The target is a CHAD domain-containing protein from Vulcanimicrobiota bacterium: MEPGQLSKPFREAKAPAPTLRFVADPFRATLTTAADKLATARANAERLFEKEHNLAYGRALLRRLAFIEACLQRAVASDDPDERVRSVEFALKKIDEVRELLVVIAGRRPGSERSMKYLRPVLSTTRAVLTAALRLREHSFSRRHHQ

The starting design is a 94-residue minibinder: DDDDDDDDDRDREALYRFLRRLLDGAVELIERIIDRFDRGDDDDDDDGEEFAGFIARPFSSYMPRLHPRYRAILRGIYRDFDRDDVEDSFSFRR

Predicted starting complex, target first:
């Protein structure tokens, strides 16, 4: 294994090893990124719901987003690999539920367009990324046990 | 065989990094689109195409060099976007 750039001194205080440019657990790092971006999207959506005078309806969506974030954080924190996968799969199911709810909202609530324009692609991207991350994890695990 | 394993680990790590960058970029692009919309500068016809171009660029860069098992994963991301009609999500006038 090559440790990376040999001439570069340590610049990140929290890196414990010479592989400073690699994340120790790329799967967990990807889940953390997804949770962080959902949190950012939730904060932006809250501001838009306030502007759209849609707080009662928007609050239900915000709670569902926060729940998805919590599922991802549970997966990151879990020491049990099977629980970690189940938590991500549960988050994916909840993302699909929110996406279906957004379709209903678009049909029933004039003045919610800005919030919908923002939330739909963020949720679709998050779903695609989490699905791909699970498949990448399965390939790595399967290769090491069967090659 | 060991060389193949090292290359495979590098490909997987690069793909995880791509996934994280895709999330980062998607949120940043969407925030920029909303900001333009709030300013009245938004050209709705371009938003969906801009997002599609953003997600397609890394695919073109990685696809020829990837092991076939990982190409299927990238192809799946684009199928998910097509199924979700993500480009249409950026149009407020529909």
């Amino acid at each position: 294994m090559e440790p990376g750039q040999l001439s570069k001194p340590f610049r990140e205080a929290k890196a414990p090893a010479p592989t400073l440019r690699f994340v120790a657990d790329p799967f967990r790092a990807t889940l953390t990124t997804a949770a962080d971006k959902l949190a950012t999207a939730r904060a932006n959506a809250e501001r838009l719901f306030e502007k759209e005078h849609n707080l009662a309806y928007g609050r239900a969506l915000l709670r569902r987003l926060a729940f998805i974030e919590a599922c991802l954080q549970r997966a990151v924190a879990s020491d049990d690999p099977d629980e970690r996968v189940r938590s991500v799969e549960f988050a994916l199911k909840k993302i699909d539920e929110v996406r279906e709810l957004l379709v209903v909202i678009a049909g029933r609530r004039p003045g919610s367009e800005r919030s919908m324009k923002y939330l739909r692609p963020v949720l679709s991207t998050t779903r695609a990324v989490l699905t791909a991350a699970l498949r990448l994890r399965e390939h790595s695990f399967s290769r090491r046990h069967h090659q | 065989d060991d060389d193949d394993d090292d290359d495979d680990d590098r490909d997987r790590e690069a793909l995880y990094r791509f996934l994280r960058r895709l999330l980062d970029g998607a949120v940043e692009l969407i925030e920029r689109i909303i900001d333009r919309f709030d300013r009245g500068d938004d050209d709705d016809d371009d938003d969906g195409e801009e997002f599609a171009g953003f997600i397609a660029r890394p695919f073109s860069s990685y696809m020829p060099r990837l092991h076939p098992r990982y190409r299927a994963i990238l192809r799946g991301i684009y199928r998910d976007f097509d199924r979700d009609d993500v480009e249409d999500s950026f149009s407020f006038r529909r």

The site lies mostly along target helices, where a largely nonpolar strip runs from Tyr118 and Pro121 through Val129 and Ala132 to Leu136, bordered by lysines and arginines. The binder starts with its first and third helices against this strip. A structure prediction model supplies every structure and binding outcome here, and none is measured.

Is the L22W, L23Y, D47Y, S89Q variant predicted to bind worse than the starting design?

Result: No, they're comparable, and the start remains the running best. In the binder's first helix, Trp22 adds target Thr125 to leucine's contact with Val129, and Tyr23 gains a hydrogen bond to target Thr126. Binder Gln89 bonds to target Ser124, while Tyr47 stays marginal. The pose shifts and salt bridges to target Arg143 disappear, perhaps cancelling the gains.

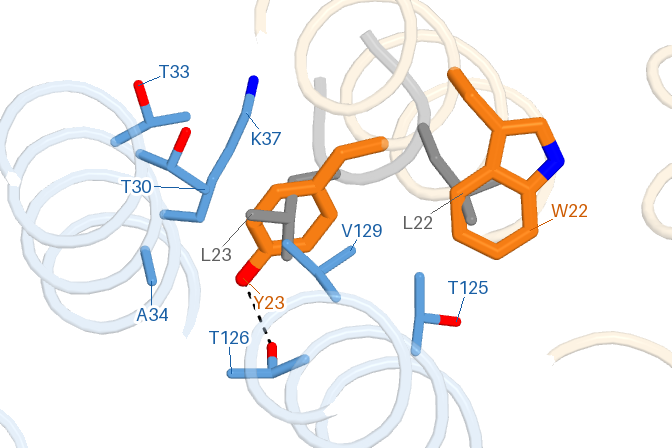
L23Y and L22W near target Thr33, Thr126 and Val129, with old side chains gray, new ones orange and target residues blue. Here and below, any dashes link polar atoms that lie close in one sampled model; the discussion ignores those that don't recur across predictions.

Do L19I, A26L, F37I and R69K reduce predicted binding to the target?

Result: Yes, they reduce it, and are dropped. All three first-helix replacements gain neighbours, with Ile19 reaching target Thr30. In the binder's third helix, however, Lys69 loses arginine's contact with target His139. That loss or a poorer fit of the reshaped side chains could be responsible.

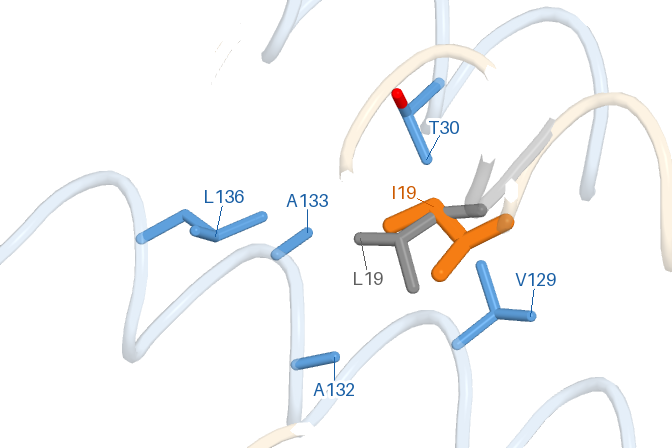
L19I beside target Thr30, Val129, Ala132 and Ala133.

Are Y16I, D42M and D84E expected to make the binder stickier toward the target?

Result: No, likely far less sticky, so none is kept. Tyr16 in the binder's first helix lies against target Pro26, Phe27, Ala133 and Leu136 and hydrogen-bonds to the target backbone. Isoleucine, lacking both ring and hydroxyl, retains only Pro26, a plausible cause of the decline. Binder Glu84 also loses the salt bridge to target Arg127, while Met42 in the binder's loop gains target Arg114.

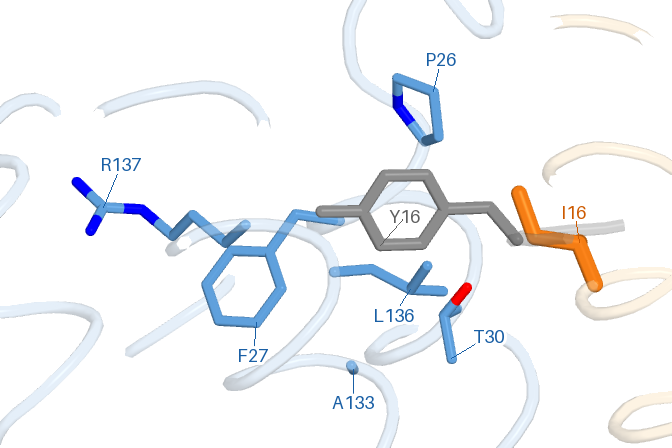
Y16I among target Pro26, Phe27, Ala133 and Leu136.

Is the D38E, Y70W, F90M variant predicted to bind worse than the running best?

Result: Yes, worse, and it is set aside. The longer binder Glu38 gains a salt bridge to target Arg47, but Met90 gives up phenylalanine's contact with target Pro121. Trp70, also in the binder's third helix, meets the same partners as tyrosine. Losing a ring against proline may matter, as may the extra bulk at position 70.

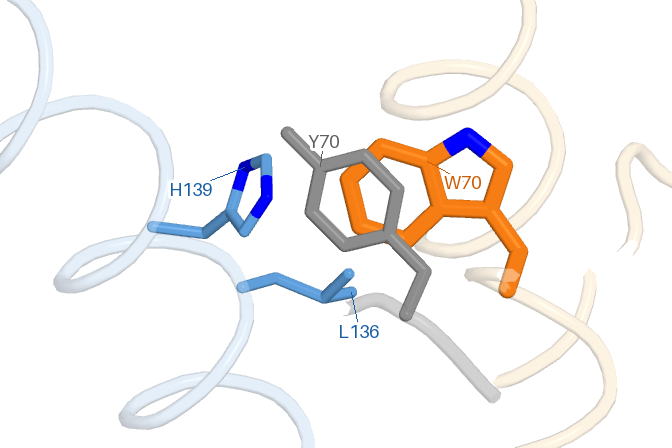
Y70W next to target Leu136 and His139.

Do L19Y, L22A and F81V reduce modelled binding?

Result: Yes, sharply, and they are discarded. The variant cannot be placed reliably, so its contacts are unknown. Beforehand, both binder leucines touch target Val129, and binder Phe81 covers target Thr125 and Ala128. Enlarging one side chain while shrinking the others may spoil the fit along the strip.

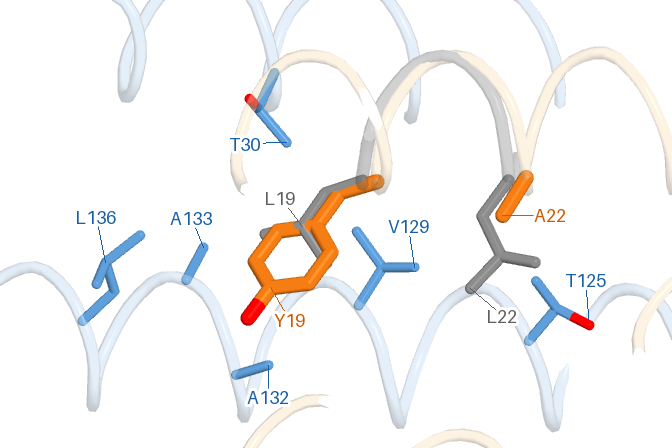
L19Y and L22A with target Thr125, Val129, Ala132 and Ala133.

Are L19V, R20I and F92T predicted to make the binder stickier?

Result: No, likely much less sticky, and the running best stands. The shorter binder Val19 keeps target Val129 but no longer reaches Ala132 or Ala133. Binder Ile20 trades target Ala29 and Thr30 for Ala34 and Val129, and binder Thr92 finds target Val103. The pose moves, suggesting that the original first-helix residues help seat the binder.

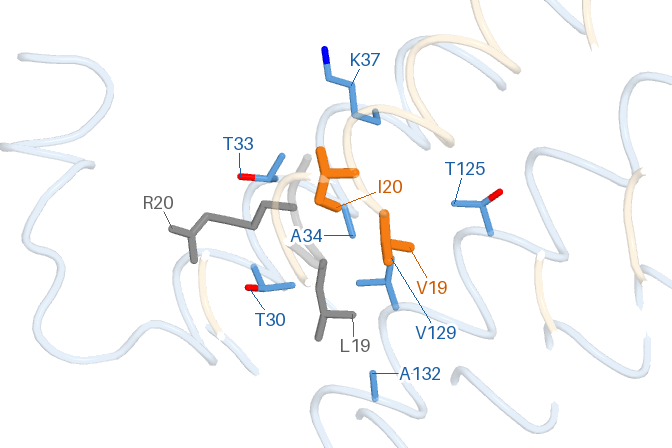
R20I and L19V near target Thr33, Ala34, Val129 and Ala132.

Is the D9R, G48F, F81L, D84S variant computed to bind worse than the running best?

Result: No, it's better, and becomes the running best. In the binder's second helix, Phe48 reaches target Lys117, Tyr118 and Pro121, where glycine offers no side chain. Binder Leu81 keeps phenylalanine's partners and adds target Ser124. The new nonpolar contact may outweigh the salt bridges that D9R and D84S remove, though no change is tested alone.

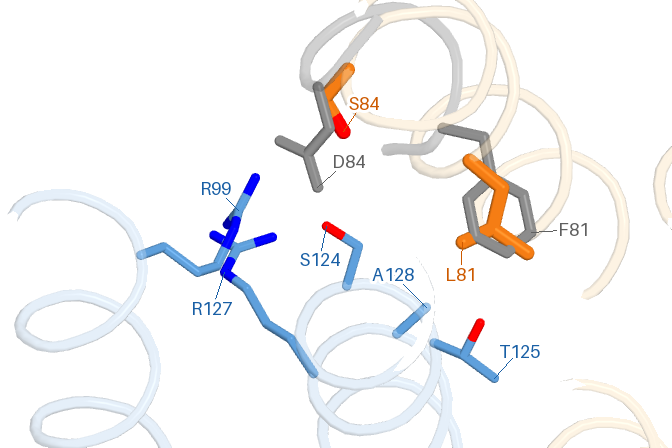
F81L and D84S beside target Arg99, Ser124, Thr125, Arg127 and Ala128.

Do R12A, A26V and H67E reduce predicted binding?

Result: No, binding holds, but they are not adopted. Binder Ala12 loses arginine's hydrogen bond to target Ser140, while the larger Val26 adds target Pro121. Binder loop position 67 stays clear of the target. The effects may be small or may offset each other.

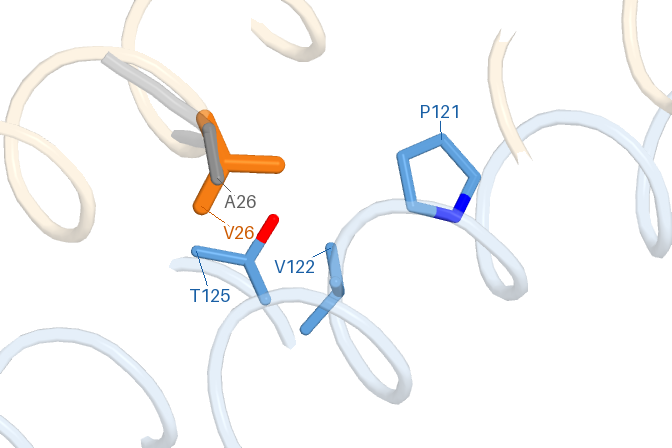
A26V facing target Pro121, Val122 and Thr125.

Are L15W, F37L and D41S expected to make the binder stickier?

Result: No, likely less sticky, so they are dropped. Binder Trp15 adds bulk but still meets only target Leu136. Binder Leu37 merely grazes target Leu48 and Arg114, whereas phenylalanine rests against Lys51, Glu52 and Arg114. Binder Ser41 loses a faint contact. Other contacts change too, leaving the cause uncertain.

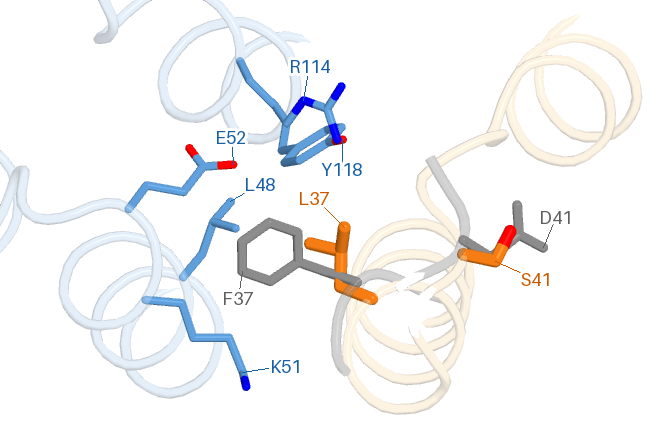
F37L and D41S near target Leu48, Lys51, Glu52 and Arg114.

Is the D4S, Y16T, R69K, I73L variant predicted to bind worse than the running best?

Result: Yes, far worse, and it is discarded. The small binder Thr16 only skims the patch around target Pro26 and Leu136 that tyrosine covers. Elsewhere in the binder, Ser4 makes no lasting contact, Lys69 hydrogen-bonds to target His139, and Leu73 keeps isoleucine's partners. The missing ring is the likeliest explanation.

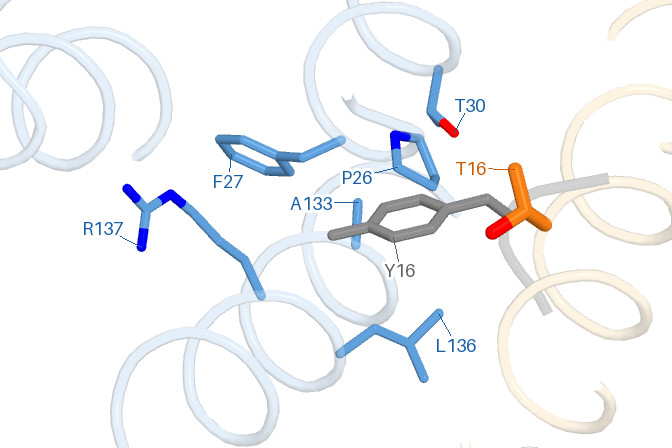
Y16T among target Pro26, Phe27, Thr30 and Leu136.

Do Y16K, E28D and I73V reduce computed binding?

Result: Yes, greatly, and none is kept. No trustworthy arrangement of the complex emerges. Binder Lys16 would bring a charge to tyrosine's largely nonpolar patch, which is probably costly. The other changes shorten side chains that previously touch target Phe10 and the area around Ala132, so they may contribute.

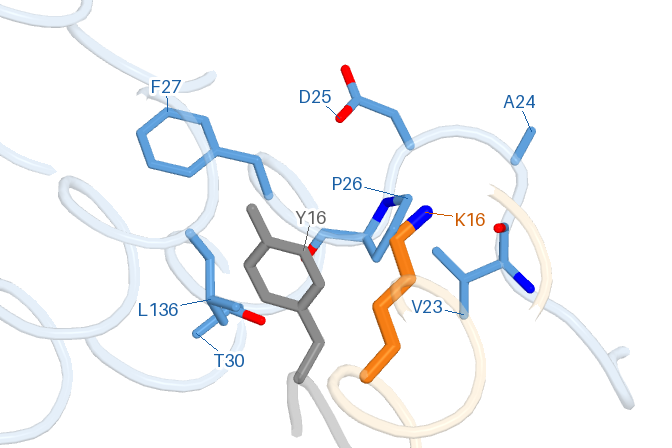
Y16K, with the variant laid onto the earlier design's pose, near target Pro26, Phe27 and Leu136.

Are R20Y, D42N and D80H predicted to make the binder stickier?

Result: No, likely unchanged, and the running best stays. Binder Tyr20 hydrogen-bonds to target Thr19, replacing arginine's bond to Thr30. Binder Asn42 and His80 turn faint contacts into hydrogen bonds with target Arg114 and Arg127. Meanwhile, binder Tyr16 and Leu19 lose some packing, possibly offsetting those additions.

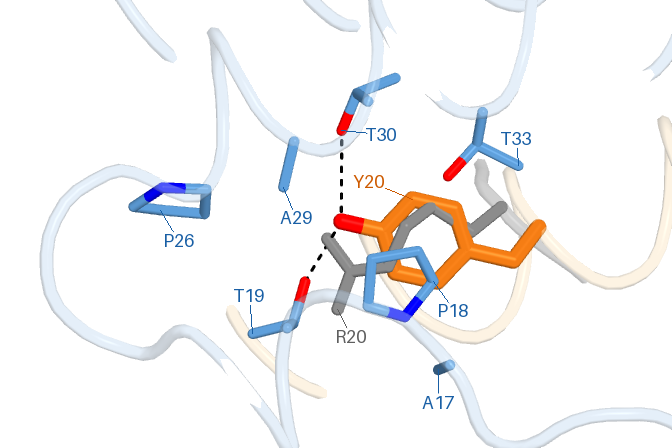
R20Y beside target Ala17, Thr19, Thr30 and Thr33.

Is the E28A, F37L, D38E variant modelled as binding worse than the running best?

Result: No, they're comparable, and nothing is carried forward. Along the binder's first helix, Ala28 still touches target Phe10, Leu37 trades target Lys51 and Glu52 for Tyr118, and Glu38 moves a salt bridge from target Lys51 to Arg47. These look like even exchanges, and a ring at binder position 37 seems dispensable.

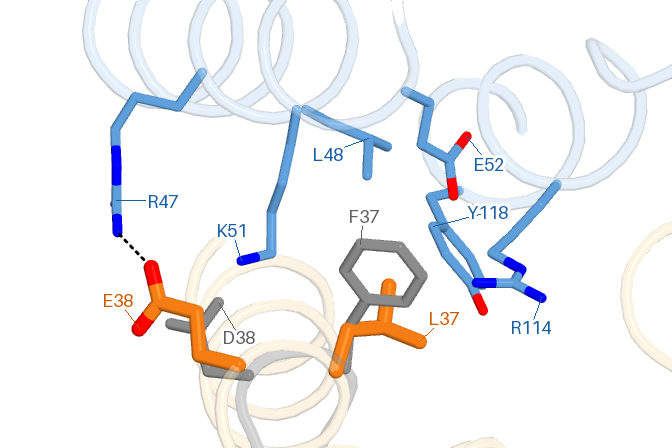
F37L and D38E with target Arg47, Lys51, Arg114 and Tyr118.

Do D24L, I73L and D85I reduce predicted binding?

Result: No, binding holds, though the running best is not replaced. Binder Leu24 lies against target Lys37 in place of a salt bridge, and binder Ile85 gives up polar links to target Arg99 and Ser124. Binder Leu73 preserves contact with target Ala132, Arg135 and Leu136. Neither lost salt bridge appears essential.

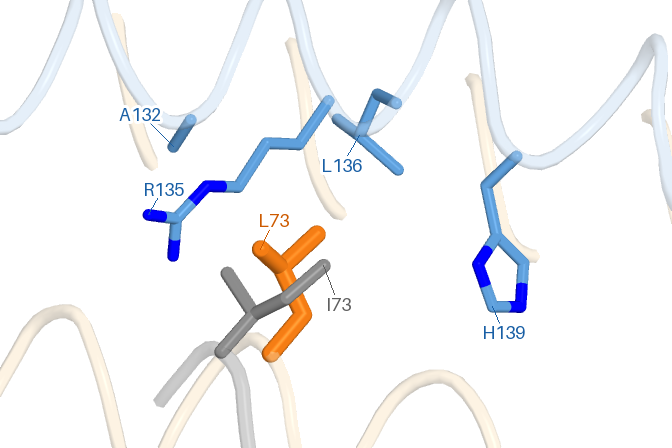
I73L facing target Ala132, Arg135 and Leu136.

Are R12P, L19I, E31F and D41N expected to make the binder stickier?

Result: No, likely far less sticky, and they are rejected. Binder Pro12 loses the hydrogen bond to target Ser140, but so does the alanine tolerated earlier, so proline's tendency to disrupt helices is a stronger suspect. Binder Ile19 loses target Ala132 and may share the blame. Binder Phe31 settles against target Thr40, while Asn41 has no stable partner.

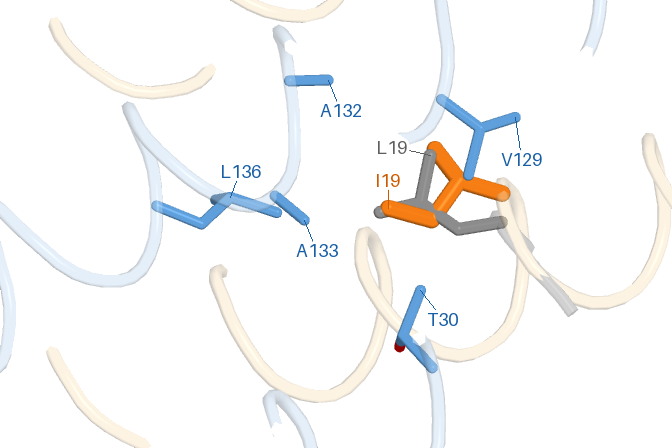
L19I among target Thr30, Val129, Ala132 and Ala133.

Is the D24E, Y70A, R93Q variant predicted to bind worse than the running best?

Result: Yes, worse, so it is dropped. Binder Ala70 touches target Phe141 but abandons tyrosine's partners, Leu136 and His139. Binder Glu24 loses the salt bridge to target Lys37, and position 93 remains off the interface. Since losing that bridge is tolerated earlier, removal of the ring is the more probable cause.

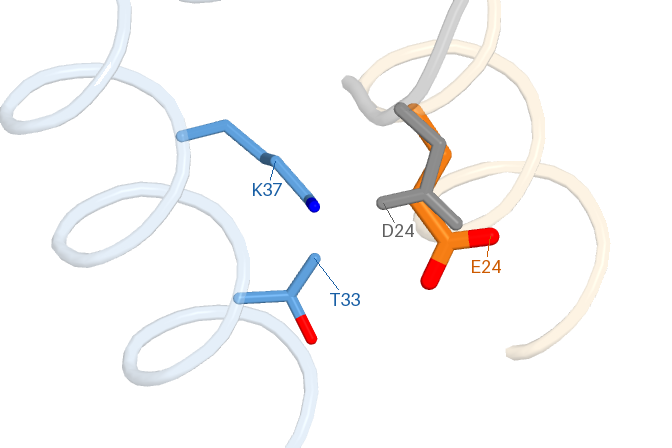
D24E near target Thr33 and Lys37.

Do I33L, R36K and F37L reduce modelled binding?

Result: No, they increase it, giving a new running best. Near the end of the binder's first helix, Leu33 keeps target Tyr118 and adds Leu48 and Arg114, perhaps because leucine branches farther from the backbone than isoleucine. Binder Leu37 retains only target Lys51, and position 36 still makes no contact. F37L also occurs in unimproved variants, which points toward I33L without isolating it.

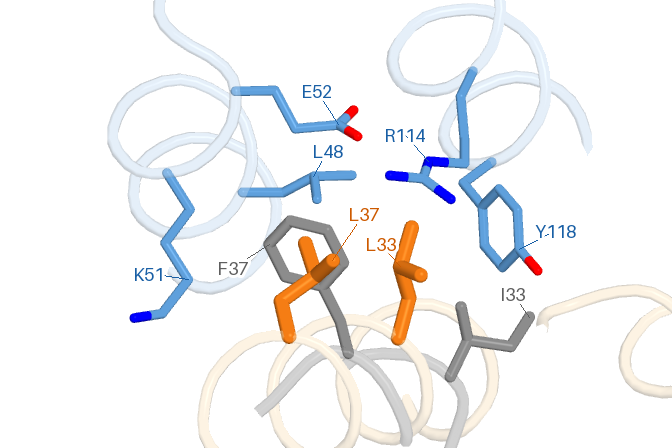
F37L and I33L beside target Leu48, Lys51, Arg114 and Tyr118.

Are E13Q, E28M, L29E and F48V predicted to make the binder stickier?

Result: No, likely less sticky, and they are not kept. The pose shifts, and binder Gln13 gains target Phe22, Val23 and Pro26. However, binder Met28 leaves target Phe10, and the charged Glu29 loses leucine's hold on target Phe10, Tyr118 and Pro121. The smaller binder Val48 only brushes target Tyr118. Uncovering this nonpolar patch probably costs more than the new contacts return.

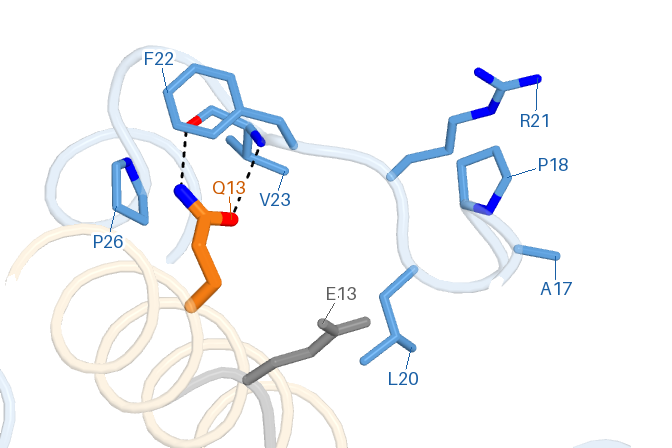
E13Q near target Phe22, Val23 and Pro26.

The best design overall carries D9R, I33L, R36K, F37L, G48F, F81L and D84S. It is predicted to bind better than the start, with a confidently modelled interface.

Its sequence is: DDDDDDDDRRDREALYRFLRRLLDGAVELIERLIDKLDRGDDDDDDDFEEFAGFIARPFSSYMPRLHPRYRAILRGIYRDLDRSDVEDSFSFRR

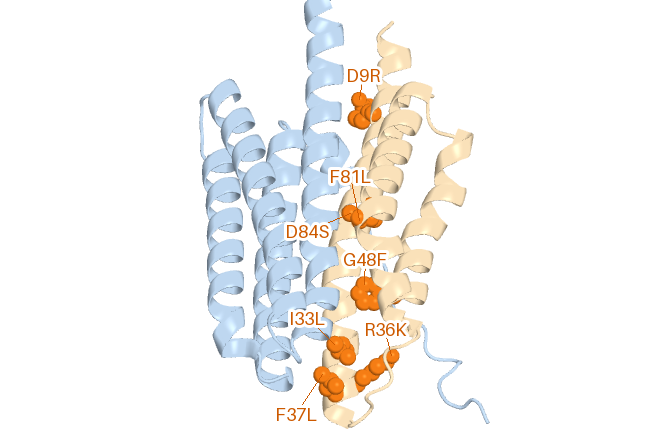
The whole final complex, with the target pale blue, the binder pale orange and side chains that differ from the start as orange spheres.

The predictions favor a binder that covers the target's nonpolar strip with closely fitting side chains, although every lesson is inferred from grouped changes. At one end, they favor aromatic binder Tyr16 against target Pro26 and Leu136, and binder Leu19 against target Val129 and Ala132. Every variant replacing either fares worse. Nearby, they favor tyrosine at binder position 70 and accept isoleucine or leucine at 73. At the other end, they favor binder Leu29, Leu33 and a large ring at 48 around target Tyr118 and Pro121.

Bordering salt bridges appear more negotiable, and extra contacts alone do not ensure better predicted binding. The changes to avoid are small or charged residues at binder position 16, reshaping position 19, proline within the first helix, and adding charge or removing bulk where the binder covers target Tyr118 and Pro121.